User: The target is an ATPase from Ahniella affigens.

Target sequence: MTHSLTIERRLPGPLERVWRYVADSELRSQWLAAGDLVPKPDAALELVWRNDQLSEATDLRPAGFAEVSSAVCTILSIEPPRHLRFDWPGVGEVTIDLSESSAGVLLRLTHRAIPNLAMRHMVGAGWHAHLDILVALIDGTQAPSFWSHWQTLKRQYESAANT

Starting nanobody: QVQLVESGGGSVQAGGSLRLSCAASGTTGSIAVIGWFRQAPGKEREGVAALMLMFGLAYYADSVKGRFTVSLDNAKNTVYLQMNSLKPEDTALYYCAAVRGIRSDDPFSLDYDYWGQGTQVTVSA

Structure prediction before any mutation:
């Protein structure tokens, strides 16, 4: 059995600005992960997470986590400035879609084919925490510290599954 | 490019505890999973525990759940296997292994790239 999740965020525009935070390695590293993106199908996309850099110095990394993590993903489809879909081996398939509305830019993230429920809790809380940091960056407000925020969200994701 | 060195094996009475260490060196930054395997005399190697480092997720064989705990010490690049309530059936040569990619939802069926030399655990009745 596989699992899926969808998370949406409304962001101020313009669409091209939000897209740069998805596509540009340096901007993406400020909320998620570094890695050069070559905008064509079948290209490798190596994502490198350094979540300590998204956390305050006193917000310590939990036991069992590596200081640096990476994944070599494959771009399945891409339509700048509004669509990215990539395969993350062993973890699932991620789609990021941007659309315009009168209220700004809607970012929809879908993660499909998640192998098990424990991983769904982890990646669900992970995406939620990372996207909260993205929103704070684009709004110019104080971002949450990643590790403590993620741990709080993980407990919420686990509780929601029980209800 | 990755070297794994196990330590902490030894002999113990049934009901006792041991902690194994798997020290990693070399180009460890892209290691995705560290697993513990064991092989008893006359038996095939079997998975015992694994740690997915990106997610901090631990996996255990049914035979060791509740007794064994895997953990990571990033400062030392070392993964530990805490083995409690040991049984004679736990007697085996224990190996750690590492792989750079997650290619399956079963960490014990992954084709691991790097293997340690093993450390012997002996549990007497």
């Amino acid at each position: 059995m596989t699992h899926s999740l969808t998370i949406e965020r409304r962001l101020p525009g313009p669409l091209e600005r939000v897209w740069r935070y998805v596509a540009d390695s340096e901007l993406r590293s400020q909320w998620l992960a570094a890695g050069d993106l070559v905008p064509k199908p079948d290209a490798a996309l190596e994502l490198v997470w350094r979540n300590d850099q998204l956390s305050e110095a006193t917000d310590l990394r939990p036991a069992g986590f590596a200081e640096v993590s990476s994944a070599v993903c494959t771009i399945l489809s891409i339509e700048p400035p509004r669509h990215l879909r990539f395969d993350w081996p062993g973890v699932g398939e991620v789609t990021i879609d941007l659309s315009e509305s009168s209220a700004g830019v809607l970012l929809r993230l879908t993660h499909r084919a998640i192998p098990n429920l424990a991983m769904r809790h982890m990646v669900g809380a992970g995406w939620h925490a990372h996207l909260d940091i993205l929103v704070a960056l684009i709004d110019g407000t104080q971002a949450p510290s990643f590790w403590s925020h993620w741990q709080t969200l993980k407990r919420q994701y686990e509780s929601a599954a029980n209800t | 490019q990755v070297q794994l060195v196990e330590s902490g094996g030894g002999s113990v009475q049934a009901g006792g505890s041991l902690r194994l260490s798997c020290a990693a060196s070399g180009t460890t930054g892209s290691i995705a999973v560290i697993g513990w395997f064991r092989q008893a005399p006359g038996k095939e190697r079997e998975g015992v525990a694994a740690l997915m480092l990106m997610f901090g997720l631990a996996y255990y064989a049914d035979s060791v759940k509740g007794r064994f705990t895997v953990s990571l010490d990033n400062a030392k690049n070392t993964v530990y296997l805490q083995m409690n309530s040991l049984k004679p059936e736990d007697t085996a040569l224990y190996y750690c292994a590492a792989v750079r990619g997650i290619r399956s939802d079963d960490p014990f069926s992954l084709d691991y790239d790097y293997w340690g030399q093993g450390t012997q655990v002996t549990v007497s009745a």

Every structure and outcome here is predicted, and none is measured.

With each chain numbered sequentially, what does F55V/Y59L do in the nanobody's CDR2?

Expert: F55 sits among target W88, V91, M119, M122 and V123, while Y59 grazes target N116. The variant ranks far worse than the start and has no reliable pose. Valine may be too small for that hydrophobic pocket, although Y59L could contribute.

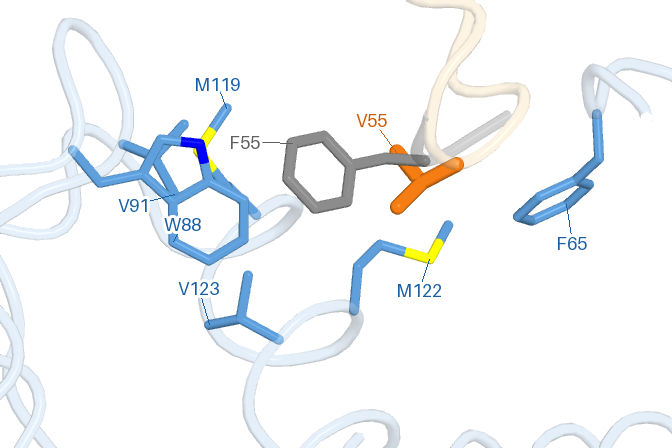
F55V is overlaid on the earlier pose near target W88, V91 and M122, with the old side chain gray, the new one orange and target residues blue. Each close-up shows one of several predicted models, with close polar atoms joined by dashes; some don't hold up in repeat predictions, and the text doesn't count them.

User: What about M54N/F55L/D105F?

Expert: Next to the pocket-filling F55, M54 rests against target W49, S69, S70 and W88, and D105 in CDR3 meets target P115. The predicted effect is strongly negative, with no dependable placement. A polar asparagine and a smaller leucine probably suit the surface around the target's tryptophans poorly.

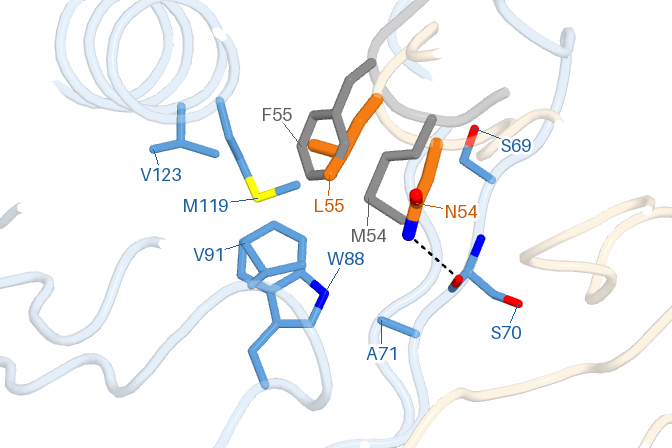
M54N and F55L appear with target S69, S70, W88 and V91.

User: How does L53K/L57Y fare?

Expert: In CDR2, L53 touches target A66 and shares a backbone hydrogen bond with it, while L57 leans on target M122. This pair comes out far behind. Its pose is uncertain, so crowding or misplaced charge around the binder's M54 and F55 is only a possible explanation.

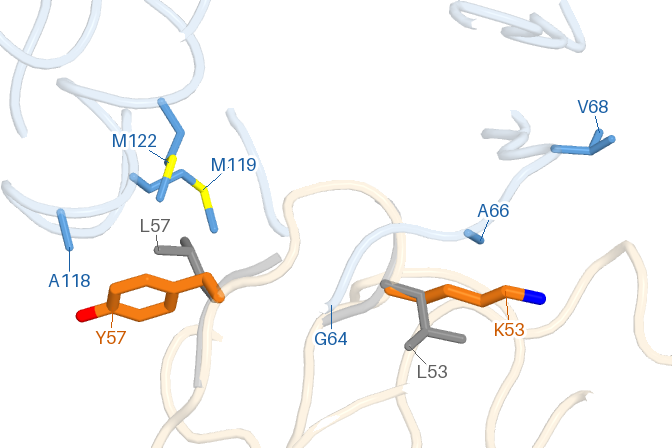
L53K and L57Y are overlaid on the earlier pose near target A66, M119 and M122.

User: And M52V/L53T/G56F in the same loop?

Expert: M52 contacts target M119, L53 holds target A66, and G56 brushes target G64 and F65. The variant is predicted to bind much more weakly, without a trustworthy pose. Adding two beta-branched residues while replacing a flexible glycine may distort CDR2.

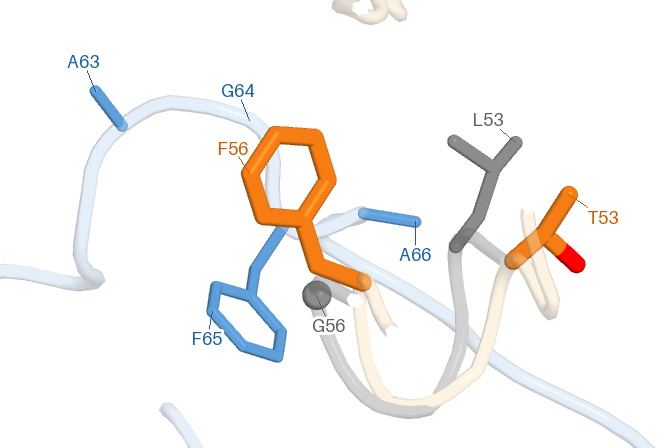
L53T and G56F are shown beside target G64, F65 and A66.

User: What happens with L53A/A58T?

Expert: L53 pairs with target A66, whereas A58, further along CDR2, has no lasting target contact. This variant ranks better and becomes the incumbent. A53 keeps both the backbone bond and the packing, so leucine's bulk seems unnecessary. T58 makes no steady contact, and framework L72 loses its contact with target G64. These changes do not explain the gain or assign it to either mutation.

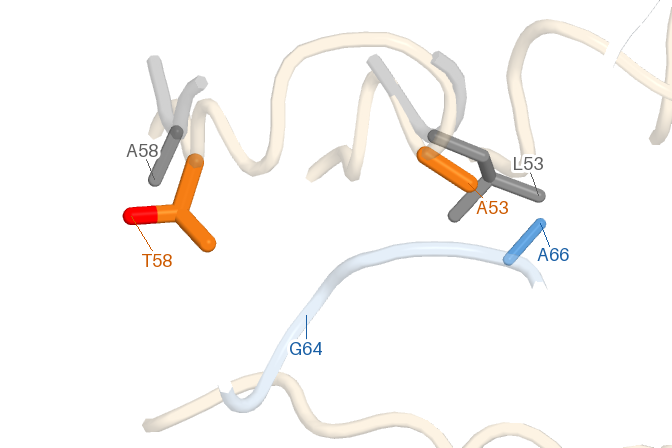
L53A and A58T are drawn with target G64 and A66.

User: On that incumbent, what does G29L/S104N do?

Expert: G29 in CDR1 skims target V68 and S69, and S104 in CDR3 skims target G90. The prediction puts the variant far behind and cannot place it reliably. Larger residues may not fit at these edges, but such light contacts leave the cause unclear.

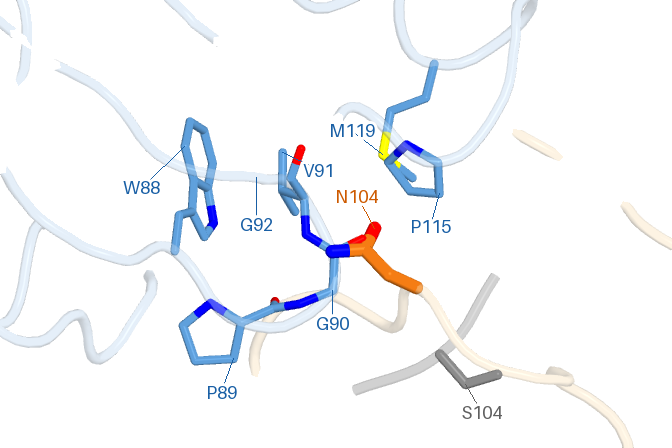
S104N is overlaid on the earlier pose near target G90, V91 and P115.

User: How about M54F/G56R?

Expert: M54 lies against target W49, S69, S70 and W88, with G56 close to target G64 and F65. Predicted binding is much weaker, and no convincing pose emerges. A rigid ring may not fit where methionine can bend, or arginine may disturb the loop at 56.

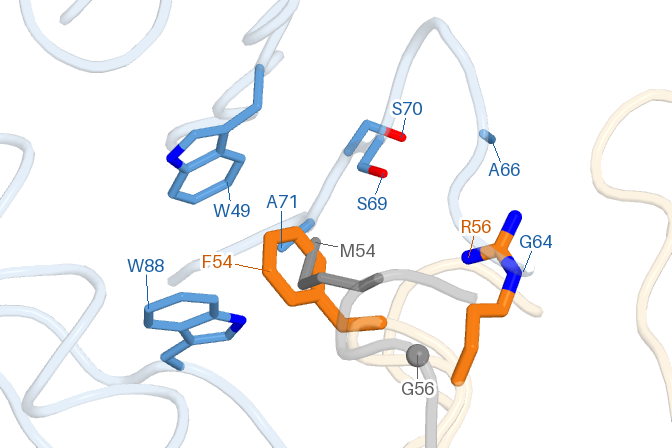
M54F and G56R appear with target W49, G64, S70 and W88.

User: What does I31L/A32G/I102A give?

Expert: I31 and A32 in CDR1 have no steady target partners. I102 in CDR3 contacts target G90 and V91 and forms a backbone hydrogen bond with that glycine. The predicted effect is positive, making this the incumbent.

L31 and G32 still lack steady contacts, and A102 only grazes target P89, G90 and V91. Elsewhere, binder S30 gains a hydrogen bond to the backbone of target V68, M52 settles against target M119 and S104 against target G90, while D105 leaves target P115. The loops may be seating themselves better, though no single mutation can take the credit.

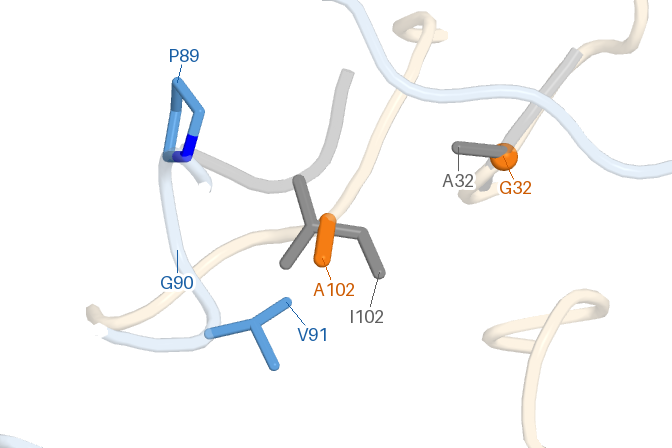
I102A and A32G are shown with target P89, G90 and V91.

User: What follows from G101S/R103G in CDR3?

Expert: G101 lightly touches target S70, and R103 brushes target G90 and M119. The variant ranks far worse than the incumbent. S101 has no steady partner, G103 skims target P89 and G90, and S104 loses its packing against target G90 and P115. Shifting the glycine's position may reshape the loop.

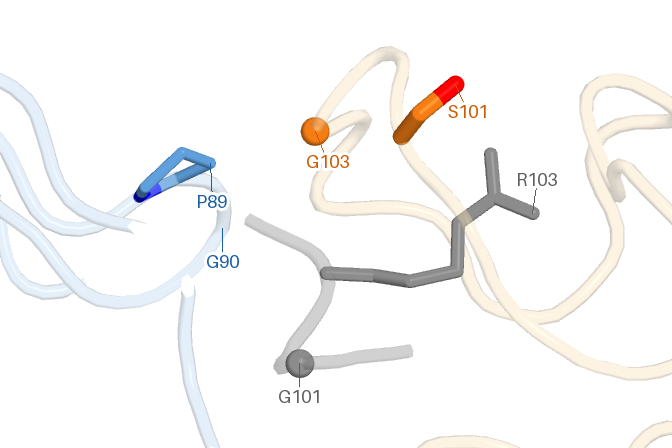
G101S and R103G appear near target P89 and G90, with the old binder overlaid on the new pose.

User: And G56N/R100K/A102P?

Expert: R100 in CDR3 forms a salt bridge with target E46. G56 grazes target G64 and F65, and A102 grazes target P89 through V91. The predicted effect is strongly negative.

N56 now presses against target G64 and F65 and hydrogen-bonds to the backbone of target A63, while P102 meets target P89 and L57 reaches target M119. However, K100 loses the salt bridge, L51 leaves target G64, and A53 loses both bond and packing with target A66. The lost interactions apparently matter more than the added ones.

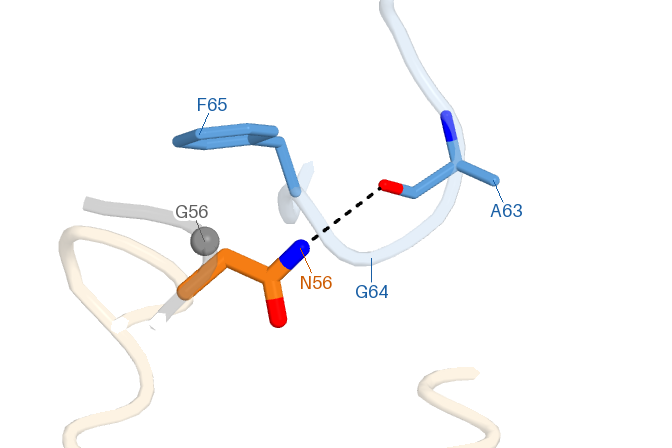
G56N is drawn beside target A63, G64 and F65.

User: How does F55I/A102Y compare?

Expert: F55 fills the target's hydrophobic pocket, and A102 sits lightly by target G90. The variant comes out far behind, with its placement unresolved. Isoleucine is hydrophobic but lacks the flat ring, and tyrosine may crowd CDR3.

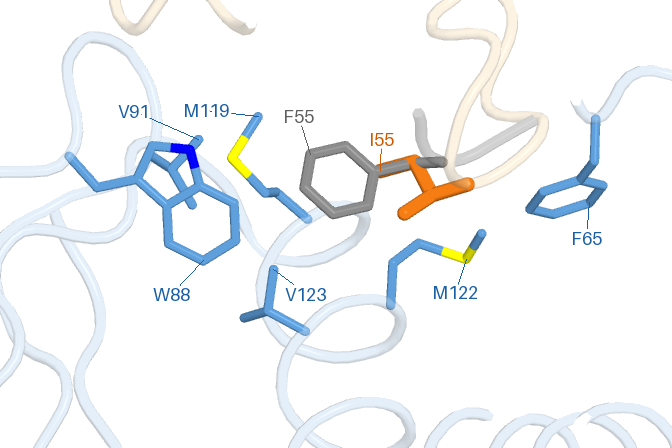
F55I is shown among target W88, V91, M119, M122 and V123.

User: What about R103G/D105G?

Expert: R103 has only glancing contact with target G90 and M119, and D105 now has no steady partner. This variant is predicted to bind more tightly and takes over as incumbent. G103 brushes target P89 and G90, G105 brushes target G90, and S104 loses its packing against target G90 and P115.

The contacts do not explain the gain, though a more flexible CDR3 might. Since G101S/R103G shares both R103G and the lost packing, its setback may stem from G101S, unless D105G compensates here.

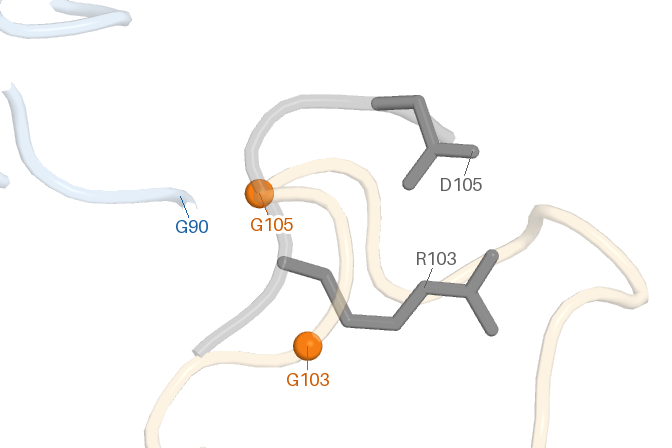
R103G and D105G appear with target G90.

User: From there, what does A53Q/R100Y/G103E do?

Expert: A53 pairs with target A66, R100 forms a salt bridge with target E46 and a hydrogen bond with target S70, and G103 skims target P89 and G90. The variant ranks far worse and lacks a credible pose. Tyrosine cannot keep the salt bridge, which is one plausible cause.

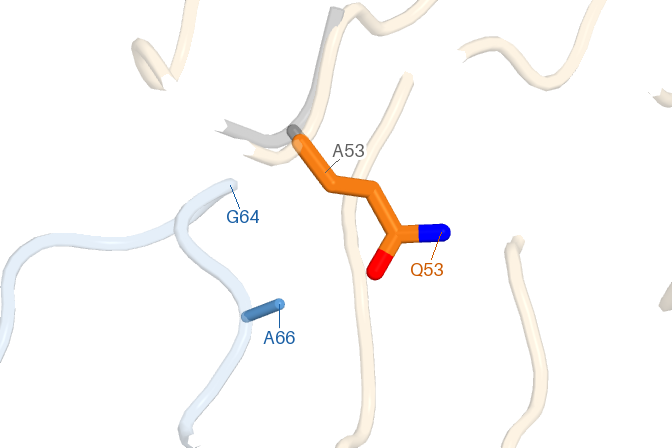
A53Q is drawn beside target G64 and A66.

User: And A53R/M54A/G103R?

Expert: Alongside those A53 and G103 contacts, M54 covers target W49, S69, S70 and W88. Much weaker binding is predicted, with no settled pose. Alanine probably leaves methionine's space empty, and the arginines may be hard to accommodate.

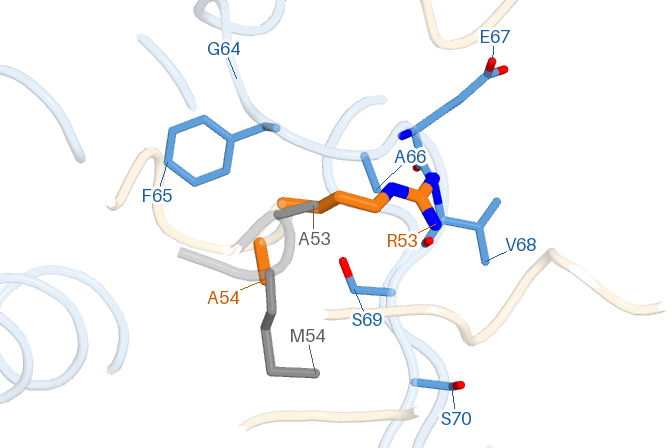
A53R and M54A are overlaid on the earlier pose near target A66, S69 and S70.

User: What happens with L31A/G56S?

Expert: L31 now grazes target A66, and G56 grazes target G64 and F65. The pair falls far behind in the prediction. A31 lightly touches target A66 and V68 through S70. S56 rests on target G64 and F65 and hydrogen-bonds to the backbone of target A63. L57 gains target M119, but L51 loses target G64, and framework N74 loses its packing against target E67. The resemblance to the G56N variant suggests that a side chain at 56 shifts CDR2 unfavorably.

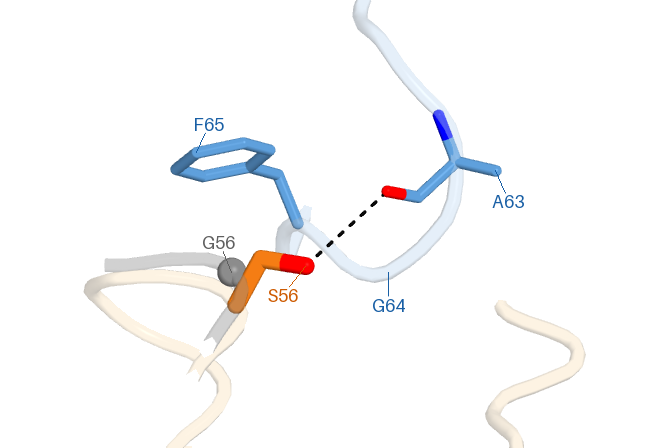
G56S is shown with target A63, G64 and F65.

User: How does A53G/F55D/G56L fare?

Expert: A53 holds target A66, F55 occupies the pocket, and G56 borders target G64 and F65. The predicted effect is strongly negative, and the pose changes. D55 hydrogen-bonds to target S69, L56 lies against target V91, M119 and M122, and G53 skims target P89 through V91 and M119. Burying a charge is costly, so the pocket seems to take leucine instead of aspartate, displacing the loop.

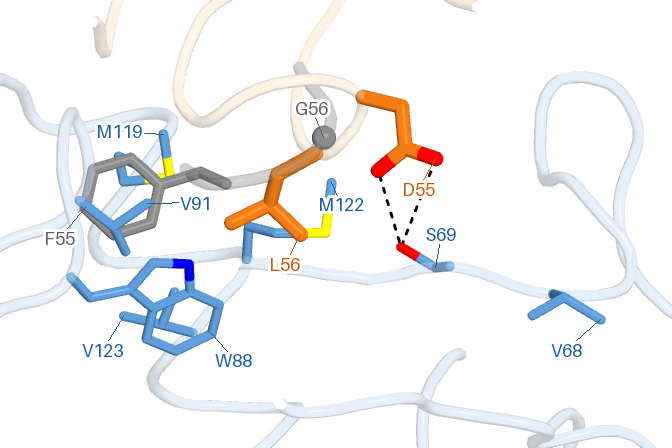
F55D and G56L appear with target S69, V91, M119 and M122, with the old binder overlaid on the new pose.

User: What about F55L/G56T/A102V?

Expert: F55 is in the pocket, G56 brushes target G64 and F65, and A102 now rests on target G90. This variant ranks far worse, with no dependable pose. Losing the ring and restricting the glycine position are both plausible causes.

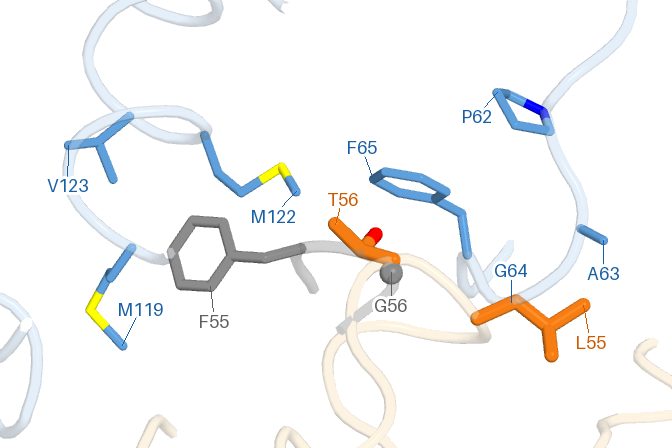
F55L and G56T are overlaid on the earlier pose near target G64, F65, M119 and M122.

User: And F55M/S104R?

Expert: F55 contacts target W88, V91, M119, M122 and V123, while S104 just reaches target G90. The variant is predicted to bind far more weakly and cannot be placed with confidence. Methionine may fill the pocket less well than a ring, though arginine could also interfere.

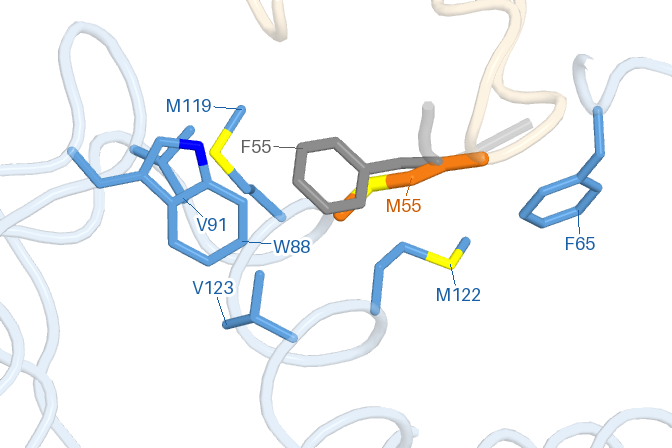
F55M is overlaid on the earlier pose among target W88, V91, M119, M122 and V123.

User: Which design is best overall, and what does this target want from a binder?

Expert: The incumbent carrying I31L/A32G/L53A/A58T/I102A/R103G/D105G is best, and it ranks far better than the start.

Final sequence: QVQLVESGGGSVQAGGSLRLSCAASGTTGSLGVIGWFRQAPGKEREGVAALMAMFGLTYYADSVKGRFTVSLDNAKNTVYLQMNSLKPEDTALYYCAAVRGAGSGDPFSLDYDYWGQGTQVTVSA

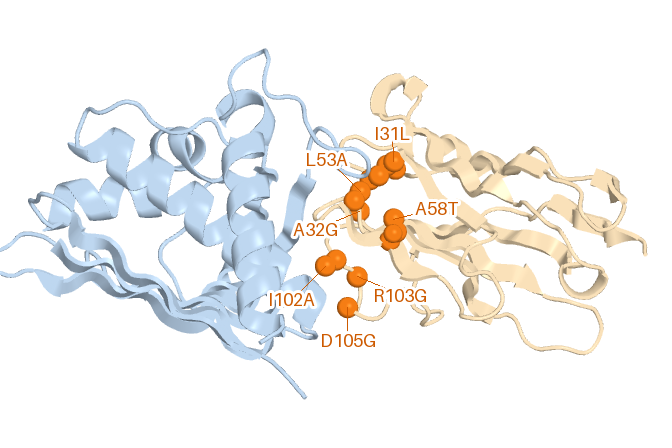
The whole final complex shows the target in pale blue, the binder in pale orange and side chains that differ from the start as orange spheres.

The predictions favor an interface built on a hydrophobic CDR2. Aromatic F55 fills the pocket of target W88, V91, M119, M122 and V123, and flexible M54 lies against target W49, S69, S70 and W88. Around them, nonpolar L51, M52 and L57 meet target G64, M119 and M122, respectively.

Polar contacts flank this core. Alanine suffices at binder position 53 for the backbone bond with target A66, and the binder's N74 bonds to the backbone of target F65 and E67. In CDR3, the predictions favor arginine at 100, reaching target E46 and S70, followed by small residues near target G90.

They disfavor replacing the binder's M54, F55, G56 or R100, or putting long polar side chains at 53. Every such variant falls far behind, though each carries several mutations, so individual blame remains an inference. Extra contacts that come at the expense of the existing CDR2 contacts are also disfavored.